Changing a nanobody's side chains against a Penicillium protein

The nanobody covers a helical stretch near the start of its target's chain, along with neighbouring loops, a surface that mixes charged, polar and hydrophobic residues. The target is an aminoglycoside phosphotransferase domain-containing protein from Penicillium. All structures and outcomes here are computed, and none is measured.

Target sequence: MNTESDHVKKIQTVLETANFAHLCSEATKIRQREDSLDVLTCSVNTEKFTSGTCNLVVALTFSDSTQWVARIMLPQDDDDDVAKLLLSEIVSMDFVRSKTTIPVPRIFGHNVSKNDFGFPYLLMEALPGTVLENR

Starting nanobody: DVQLVESGGGVVQPGGSLRLSCVASGYTVSSLSFGWYRQAPGKEREKVAHILRSGYTIYADSAKGRFTISRDESKNTVYLQMNSLRPEDTAAYYCRAINVLLMKEYWGQGTLVTVSS

Predicted complex (target, then binder):
């Protein structure tokens, strides 16, 4: 199972091999389509992140000061379970948002399989005071 | 501002060995991680190996036990030692460098490896 040293290596693997420019490009395309924007840029600071046992969270900052977060799955020995867990989480969050008044992040996009970023991810709303604030 | 030049490709028989080289130049070379990727005709480009800034190495399953990525800092060169080559290793091999702080990636022009009898 993962040790603390293996956890750090998984984080470094994502940060040093993923195509964050592609992630920013995909996020920008979604916003431009939904918000009818003609000029928009997106950046990420890979030195500012939080991590859980199985994931890494970074902020995406757009040129209009809007902020999203990307929740990125760390490398696992068995990726089949990761995709199922992510899809289940997406469905659960959508259900809670549609059926209750509980404030949950909107999910703007995802890719739970092989993709050009390099790891499975969700793009979602940055709720005030909850993500990448001093952890 | 980073340039990558690959060399060492060629034609080799199954079971043979090749060593690919990627010479890097630029002011940020020490802050880069490097990878080797390959693309066979009609297929998508795929990762073969990476070496992180720490020296930690990562291999695709198809490369484990046969290929070794390494770096010579004094020559600004990254190597891919390929042993026990198979026909399915036939591809154009590309060196990739990544500057994590700038979110920039750099690619070489590629070097062709053909494994055939």
């Amino acid at each position: 199972m993962n040790t603390e040293s293996d956890h750090v290596k998984k984080i470094q693997t994502v940060l040093e091999t993923a195509n964050f420019a592609h992630l920013c490009s995909e996020a920008t395309k979604i916003r431009q389509r939904e918000d009818s924007l003609d000029v928009l840029t997106c950046s990420v600071n890979t030195e500012k992140f939080t991590s859980g046992t199985c994931n890494l969270v970074v902020a995406l900052t757009f040129s209009d000061s809007t902020q999203w977060v990307a929740r990125i799955m760390l490398p696992q020995d068995d990726d089949d379970d990761v995709a199922k867990l992510l899809l289940s989480e997406i469905v659960s969050m959508d259900f809670v948002r549609s059926k209750t008044t509980i404030p949950v992040p909107r999910i703007f996009g995802h890719n739970v399989s092989k993709n050009d970023f390099g790891f499975p991810y969700l793009l979602m709303e940055a709720l005030p005071g909850t993500v990448l604030e001093n952890r | 501002d980073v340039q990558l030049v690959e060399s060492g490709g060629g034609v080799v028989q199954p079971g043979g060995s090749l060593r690919l080289s990627c010479v890097a130049s630029g002011y940020t070379v020490s802050s880069l991680s490097f990878g080797w990727y390959r693309q066979a005709p009609g297929k998508e480009r795929e990762k073969v190996a990476h070496i992180l800034r720490s020296g930690y190495t990562i291999y695709a399953d198809s490369a484990k036990g046969r290929f070794t990525i390494s770096r010579d800092e004094s020559k600004n060169t990254v190597y891919l030692q390929m042993n026990s080559l198979r026909p399915e290793d036939t591809a154009a091999y590309y060196c990739r460098a990544i500057n994590v702080l700038l979110m920039k990636e750099y690619w070489g022009q590629g070097t062709l490896v053909t494994v055939s009898s």

Numbering runs sequentially along each chain and follows no antibody scheme. Each mutant is compared with the parent sequence, meaning the best design so far. Changes are always in the nanobody.

With His50→Ser, in CDR2, predicted binding goes down sharply. The histidine rests against the target's Thr17, whereas the mutant cannot be placed reliably on the target. Serine is probably too short to fill the space the ring occupies.

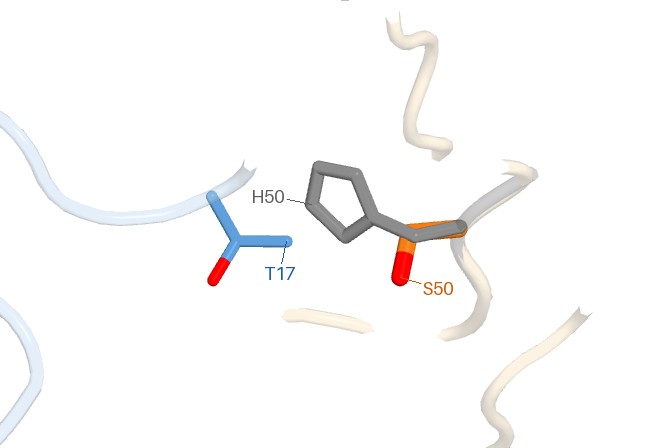
His50→Ser, overlaid on the parent's pose near target Thr17, with the old side chain gray, the new one orange and the target's residues blue. In every panel, a dashed line is a polar contact in that particular model; a bond that most other predictions lack is treated as absent in the text.

Due to Leu101→Arg, in CDR3, the modelled interaction is reinforced. Leucine merely lies against the target's Glu47, while arginine offers an opposite charge and forms a salt bridge. Elsewhere, the binder's Glu44 gains a salt bridge to target Lys114, and its Val100 loses a backbone hydrogen bond to target Thr46, so the benefit may not be purely local. This mutant becomes the parent sequence.

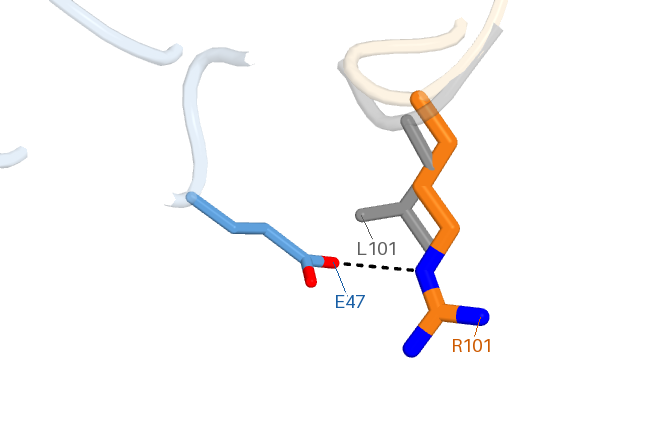
Leu101→Arg beside target Glu47.

Carrying Ile98→Asn + Val100→Ser, the predicted complex appears more stable than the parent's. These CDR3 positions give up hydrophobic contact, Ile98 with target Thr17 and Val100 with target Leu15, Glu16 and Thr46. Instead, Asn98 hydrogen-bonds to the backbone of Glu16, and Ser100 to that of Leu15. Small polar side chains seem to suit this exposed backbone, though neither change is tested alone. Both are carried forward.

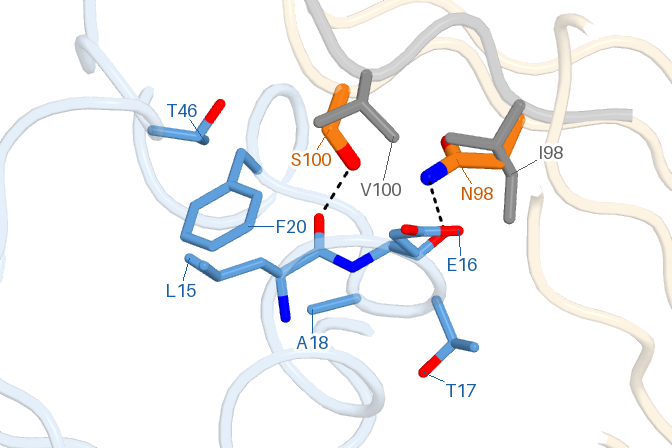
Ile98→Asn + Val100→Ser among target Leu15, Glu16, Thr17 and Thr46.

If the binder undergoes Arg53→Asn, its complex is expected to form far less readily. This CDR2 position keeps its backbone hydrogen bond to target Glu16 but loses the salt bridge and close packing, and the binder's Ser33 stops nestling against that glutamate. Asparagine, short and neutral, apparently cannot replace arginine's reach and charge.

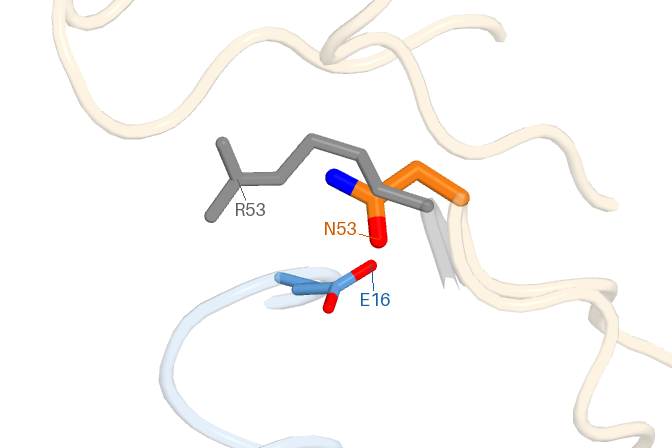
Arg53→Asn beside target Glu16.

As for Arg96→Leu + Ser100→Val, the binder ends up binding much worse in the model. In CDR3, Arg96 hydrogen-bonds to the backbone of target Thr17, while leucine finds no lasting contact. Val100 again lies against target Leu15, Glu16 and Thr46, at the cost of serine's hydrogen bond. The binder's Glu105 also loses its bond to target Asn19. Hydrophobic contact seems a poor exchange for these polar links.

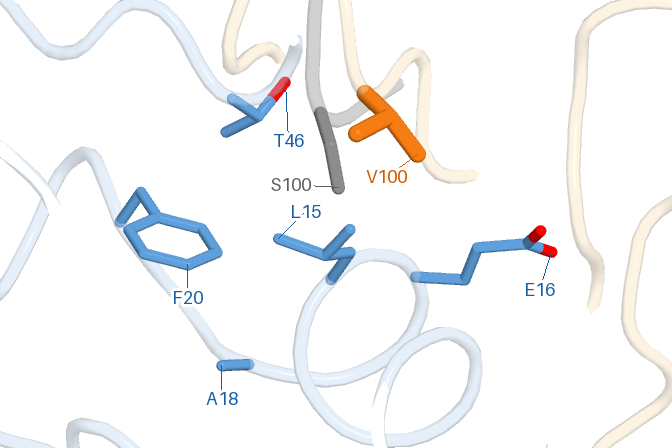
Ser100→Val, one change of the pair, near target Leu15, Glu16 and Thr46.

With Tyr56→Arg + Ser100→Gly, predicted binding falls steeply, and no dependable binding arrangement emerges. In the parent, Tyr56 of CDR2 leans on target Lys9, so arginine could bring like charges together. Glycine lacks the hydroxyl that Ser100 offers the backbone of target Leu15. Either change could be responsible.

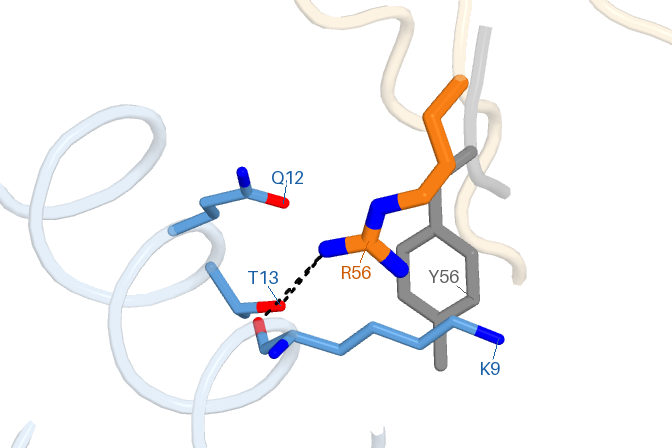
Tyr56→Arg near target Lys9, Gln12 and Thr13.

Due to Met103→Tyr + Glu105→His, the modelled interaction is severely undermined, leaving the binder's position uncertain. The flexible Met103 of CDR3 fits against target Phe20, Cys24, Ser43 and Val44, a largely hydrophobic patch where a rigid ring may not settle. Histidine also replaces the glutamate that hydrogen-bonds to target Asn19, and the two effects cannot be separated.

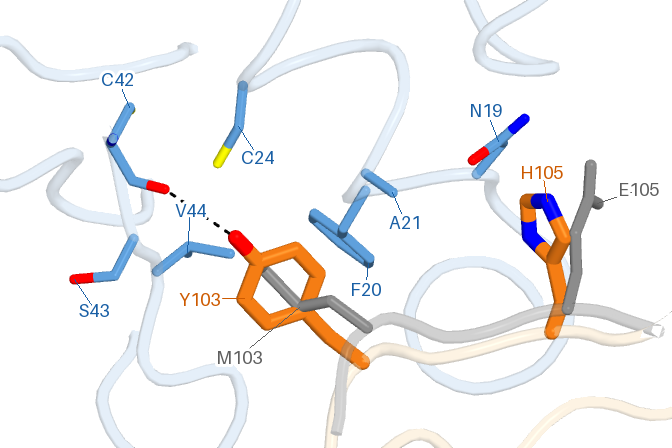
Met103→Tyr + Glu105→His near target Asn19, Phe20, Cys24 and Val44.

Carrying Ser33→Val, in CDR1, the predicted complex appears far less stable than the parent's. Serine sits against target Glu16 and hydrogen-bonds to its backbone, while the mutant has no trustworthy placement. Valine both removes the hydroxyl and adds a branched bulk, and this mutant alone cannot tell which matters.

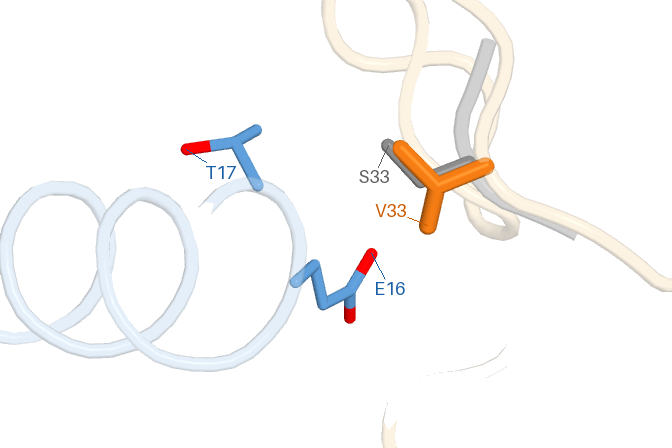
Ser33→Val beside target Glu16 and Thr17.

If the binder undergoes Ser33→Ala + Glu105→Val, its complex is expected to form more readily. Ala33 stays against target Glu16 without the hydrogen bond, and Val105 trades a hydrogen bond to target Asn19 for packing against it. The binder's Asn98 gains a bond to the backbone of target Ala18. Since the hydroxyl at position 33 is dispensable here, valine's earlier problem there is probably size. The pair enters the parent sequence together.

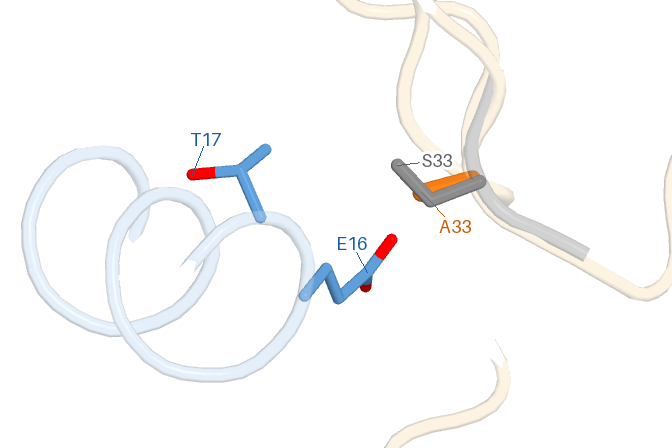
Ser33→Ala beside target Glu16 and Thr17.

As for Arg101→Leu, the binder ends up binding about as well as before in the model. In the present parent, the arginine only grazes target Thr46 and Glu47, and leucine restores packing against Glu47. The earlier salt bridge is already gone, which may explain why reversing a once helpful change matters so little. Arg101 stays.

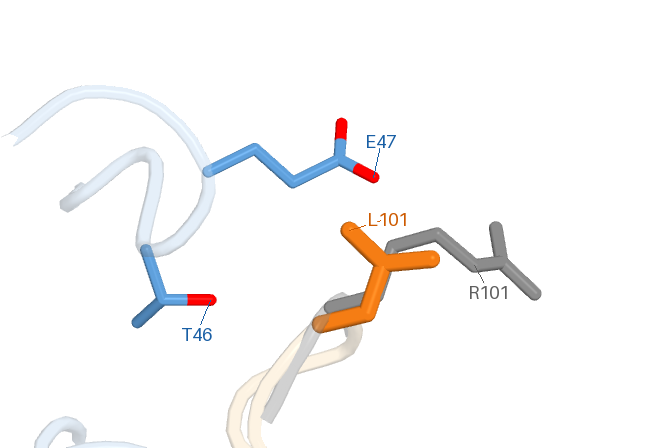
Arg101→Leu near target Thr46 and Glu47.

With Arg53→Phe, predicted binding goes down. Phenylalanine keeps both the backbone hydrogen bond and the packing against target Glu16, but cannot form the salt bridge. The loss is milder than with asparagine, although the parents differ, suggesting that both bulk and positive charge contribute here.

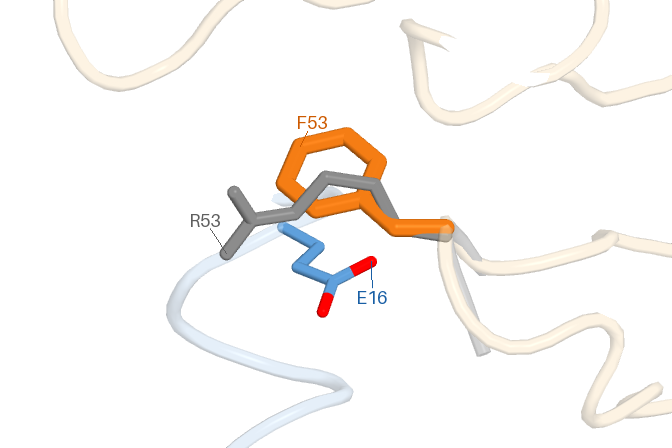
Arg53→Phe beside target Glu16.

Due to Arg96→Gly + Val105→Glu, the modelled interaction is greatly weakened. Glu105 recovers its hydrogen bond to target Asn19, but glycine loses arginine's bond to the backbone of target Thr17 and makes no steady contact. Earlier parents accommodate Glu105, so suspicion falls mainly on losing Arg96, without proof.

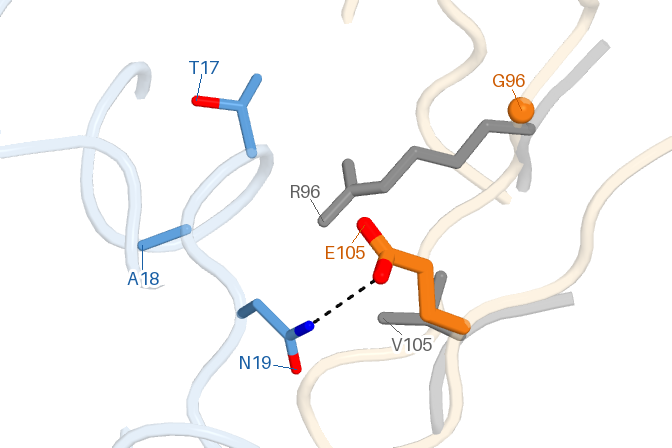
Arg96→Gly + Val105→Glu near target Thr17, Ala18 and Asn19.

Carrying Leu52→Arg + Ser100→Ile, the predicted complex appears much less stable than the parent's, and its geometry is unresolved. Leu52 of CDR2 lies along the target helix against Gln12, Thr13 and Glu16, where a long, charged side chain may fit badly. Isoleucine, meanwhile, cannot supply serine's hydrogen bond to the backbone of target Leu15.

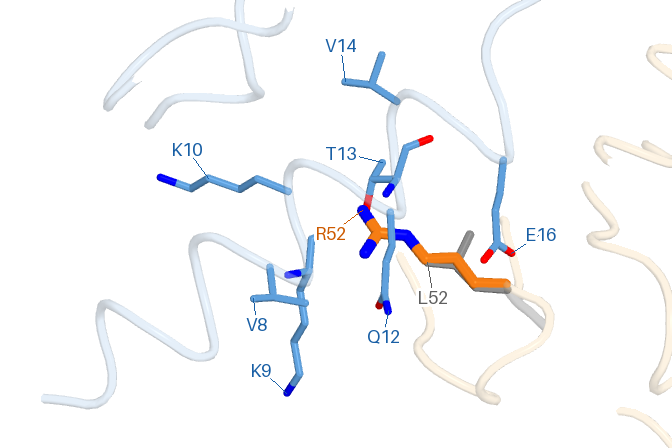
Leu52→Arg, overlaid on the parent's pose near target Gln12, Thr13 and Glu16.

If the binder undergoes Leu52→His + Asn98→Arg, its complex is expected to form far less readily. No convincing arrangement is found. Histidine puts a polar ring in leucine's seat on the helix, and arginine may be too long to reproduce Asn98's bonds to the backbone of target Glu16 and Ala18.

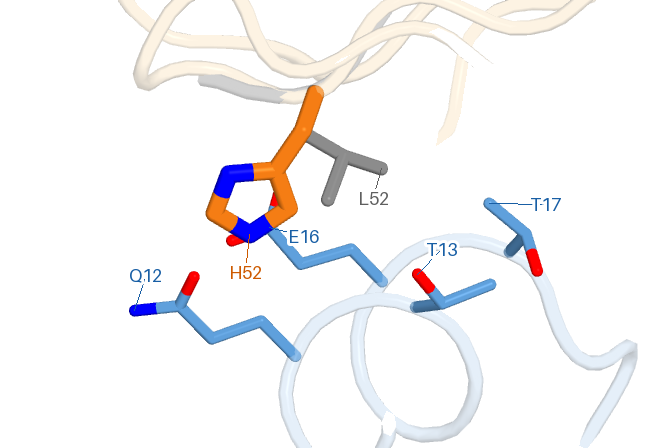
Leu52→His, overlaid on the parent's pose near target Gln12, Thr13 and Glu16.

As for Leu52→Asp + Arg96→Gln, the binder ends up binding far worse in the model, with no settled position. Aspartate would replace hydrophobic contact with a negative charge close to target Glu16. Glutamine can donate hydrogen bonds, but may not reach the backbone of target Thr17 as arginine does.

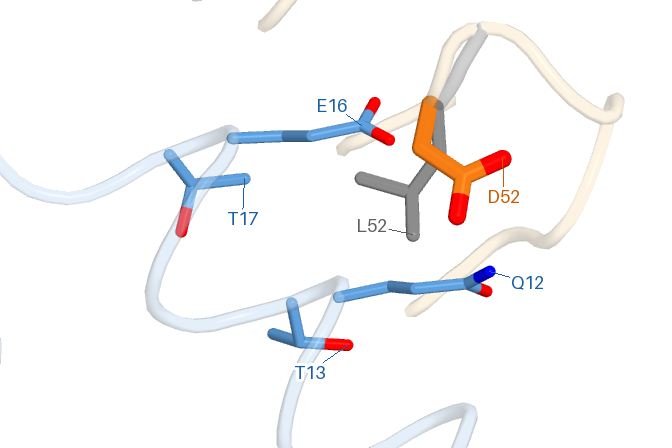
Leu52→Asp, overlaid on the parent's pose near target Thr13 and Glu16.

With Leu52→Tyr + Arg96→Asp, predicted binding drops heavily, and the mutant's contacts cannot be read reliably. Tyrosine may crowd the helix that leucine fits, while aspartate reverses the charge at position 96 and cannot donate the hydrogen bond to target Thr17. Either would plausibly disrupt the interface.

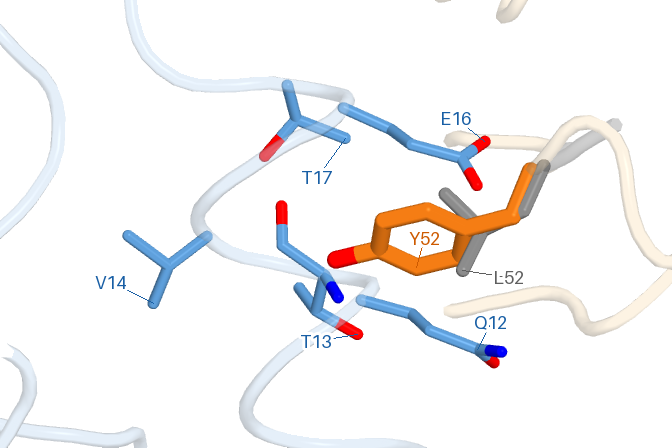
Leu52→Tyr, overlaid on the parent's pose near target Gln12, Thr13 and Glu16.

Due to Asn98→Arg + Met103→Trp, the modelled interaction is badly undermined, and no credible placement results. The parent's Asn98 bonds to the target backbone, and its Met103 fits among target Phe20, Ala21, Cys24, Ser43 and Val44. Both replacements are larger, so crowding is a reasonable guess.

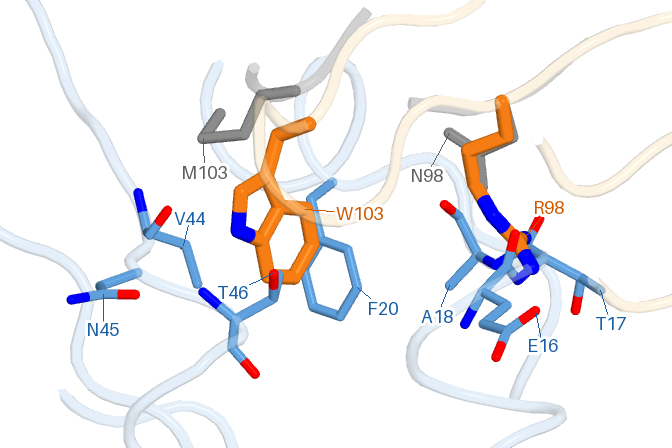
Asn98→Arg + Met103→Trp, overlaid on the parent's pose near target Glu16, Ala18, Phe20 and Val44.

The best design overall carries Ser33→Ala + Ile98→Asn + Val100→Ser + Leu101→Arg + Glu105→Val. It is predicted to bind far better than the starting nanobody, with a confidently modelled interface.

Final nanobody: DVQLVESGGGVVQPGGSLRLSCVASGYTVSSLAFGWYRQAPGKEREKVAHILRSGYTIYADSAKGRFTISRDESKNTVYLQMNSLRPEDTAAYYCRANNSRLMKVYWGQGTLVTVSS

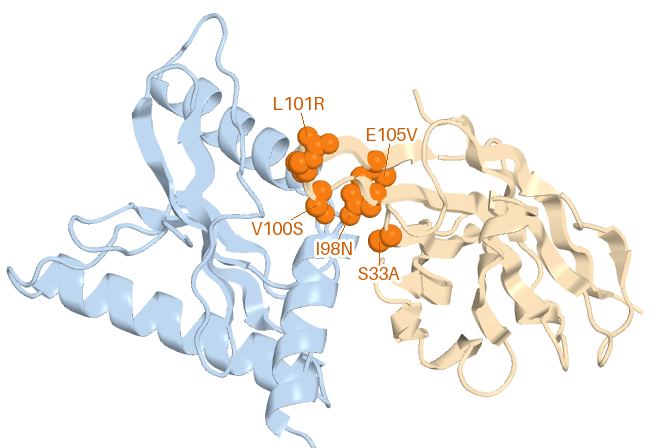
The whole final complex, with the target pale blue, the binder pale orange and the side chains that differ from the start as orange spheres.

The predictions favor a binder that surrounds the target's Glu16 and satisfies the nearby backbone. Binder Arg53 supplies charge and packing, position 33 stays small, and His50 covers target Thr17; these preferences have support from single changes. Arg96, Asn98 and Ser100 hydrogen-bond to the target backbone from Leu15 to Ala18, although their support comes only from paired changes.

Around this centre, the favored binder keeps Leu52, Tyr56 and the untested Ile58 along the target helix, flexible Met103 on the patch around target Phe20, and Val105 against target Asn19. Its framework Lys47 also contacts target Gly118. Position 101 accepts arginine or leucine in the final setting.

The predictions argue against serine at binder position 50, valine at 33 and losing the positive charge at 53. More tentatively, they discourage replacing Arg96, charged or aromatic residues at 52, arginine at 56 or 98, losing the hydroxyl at 100, and large rings at 103.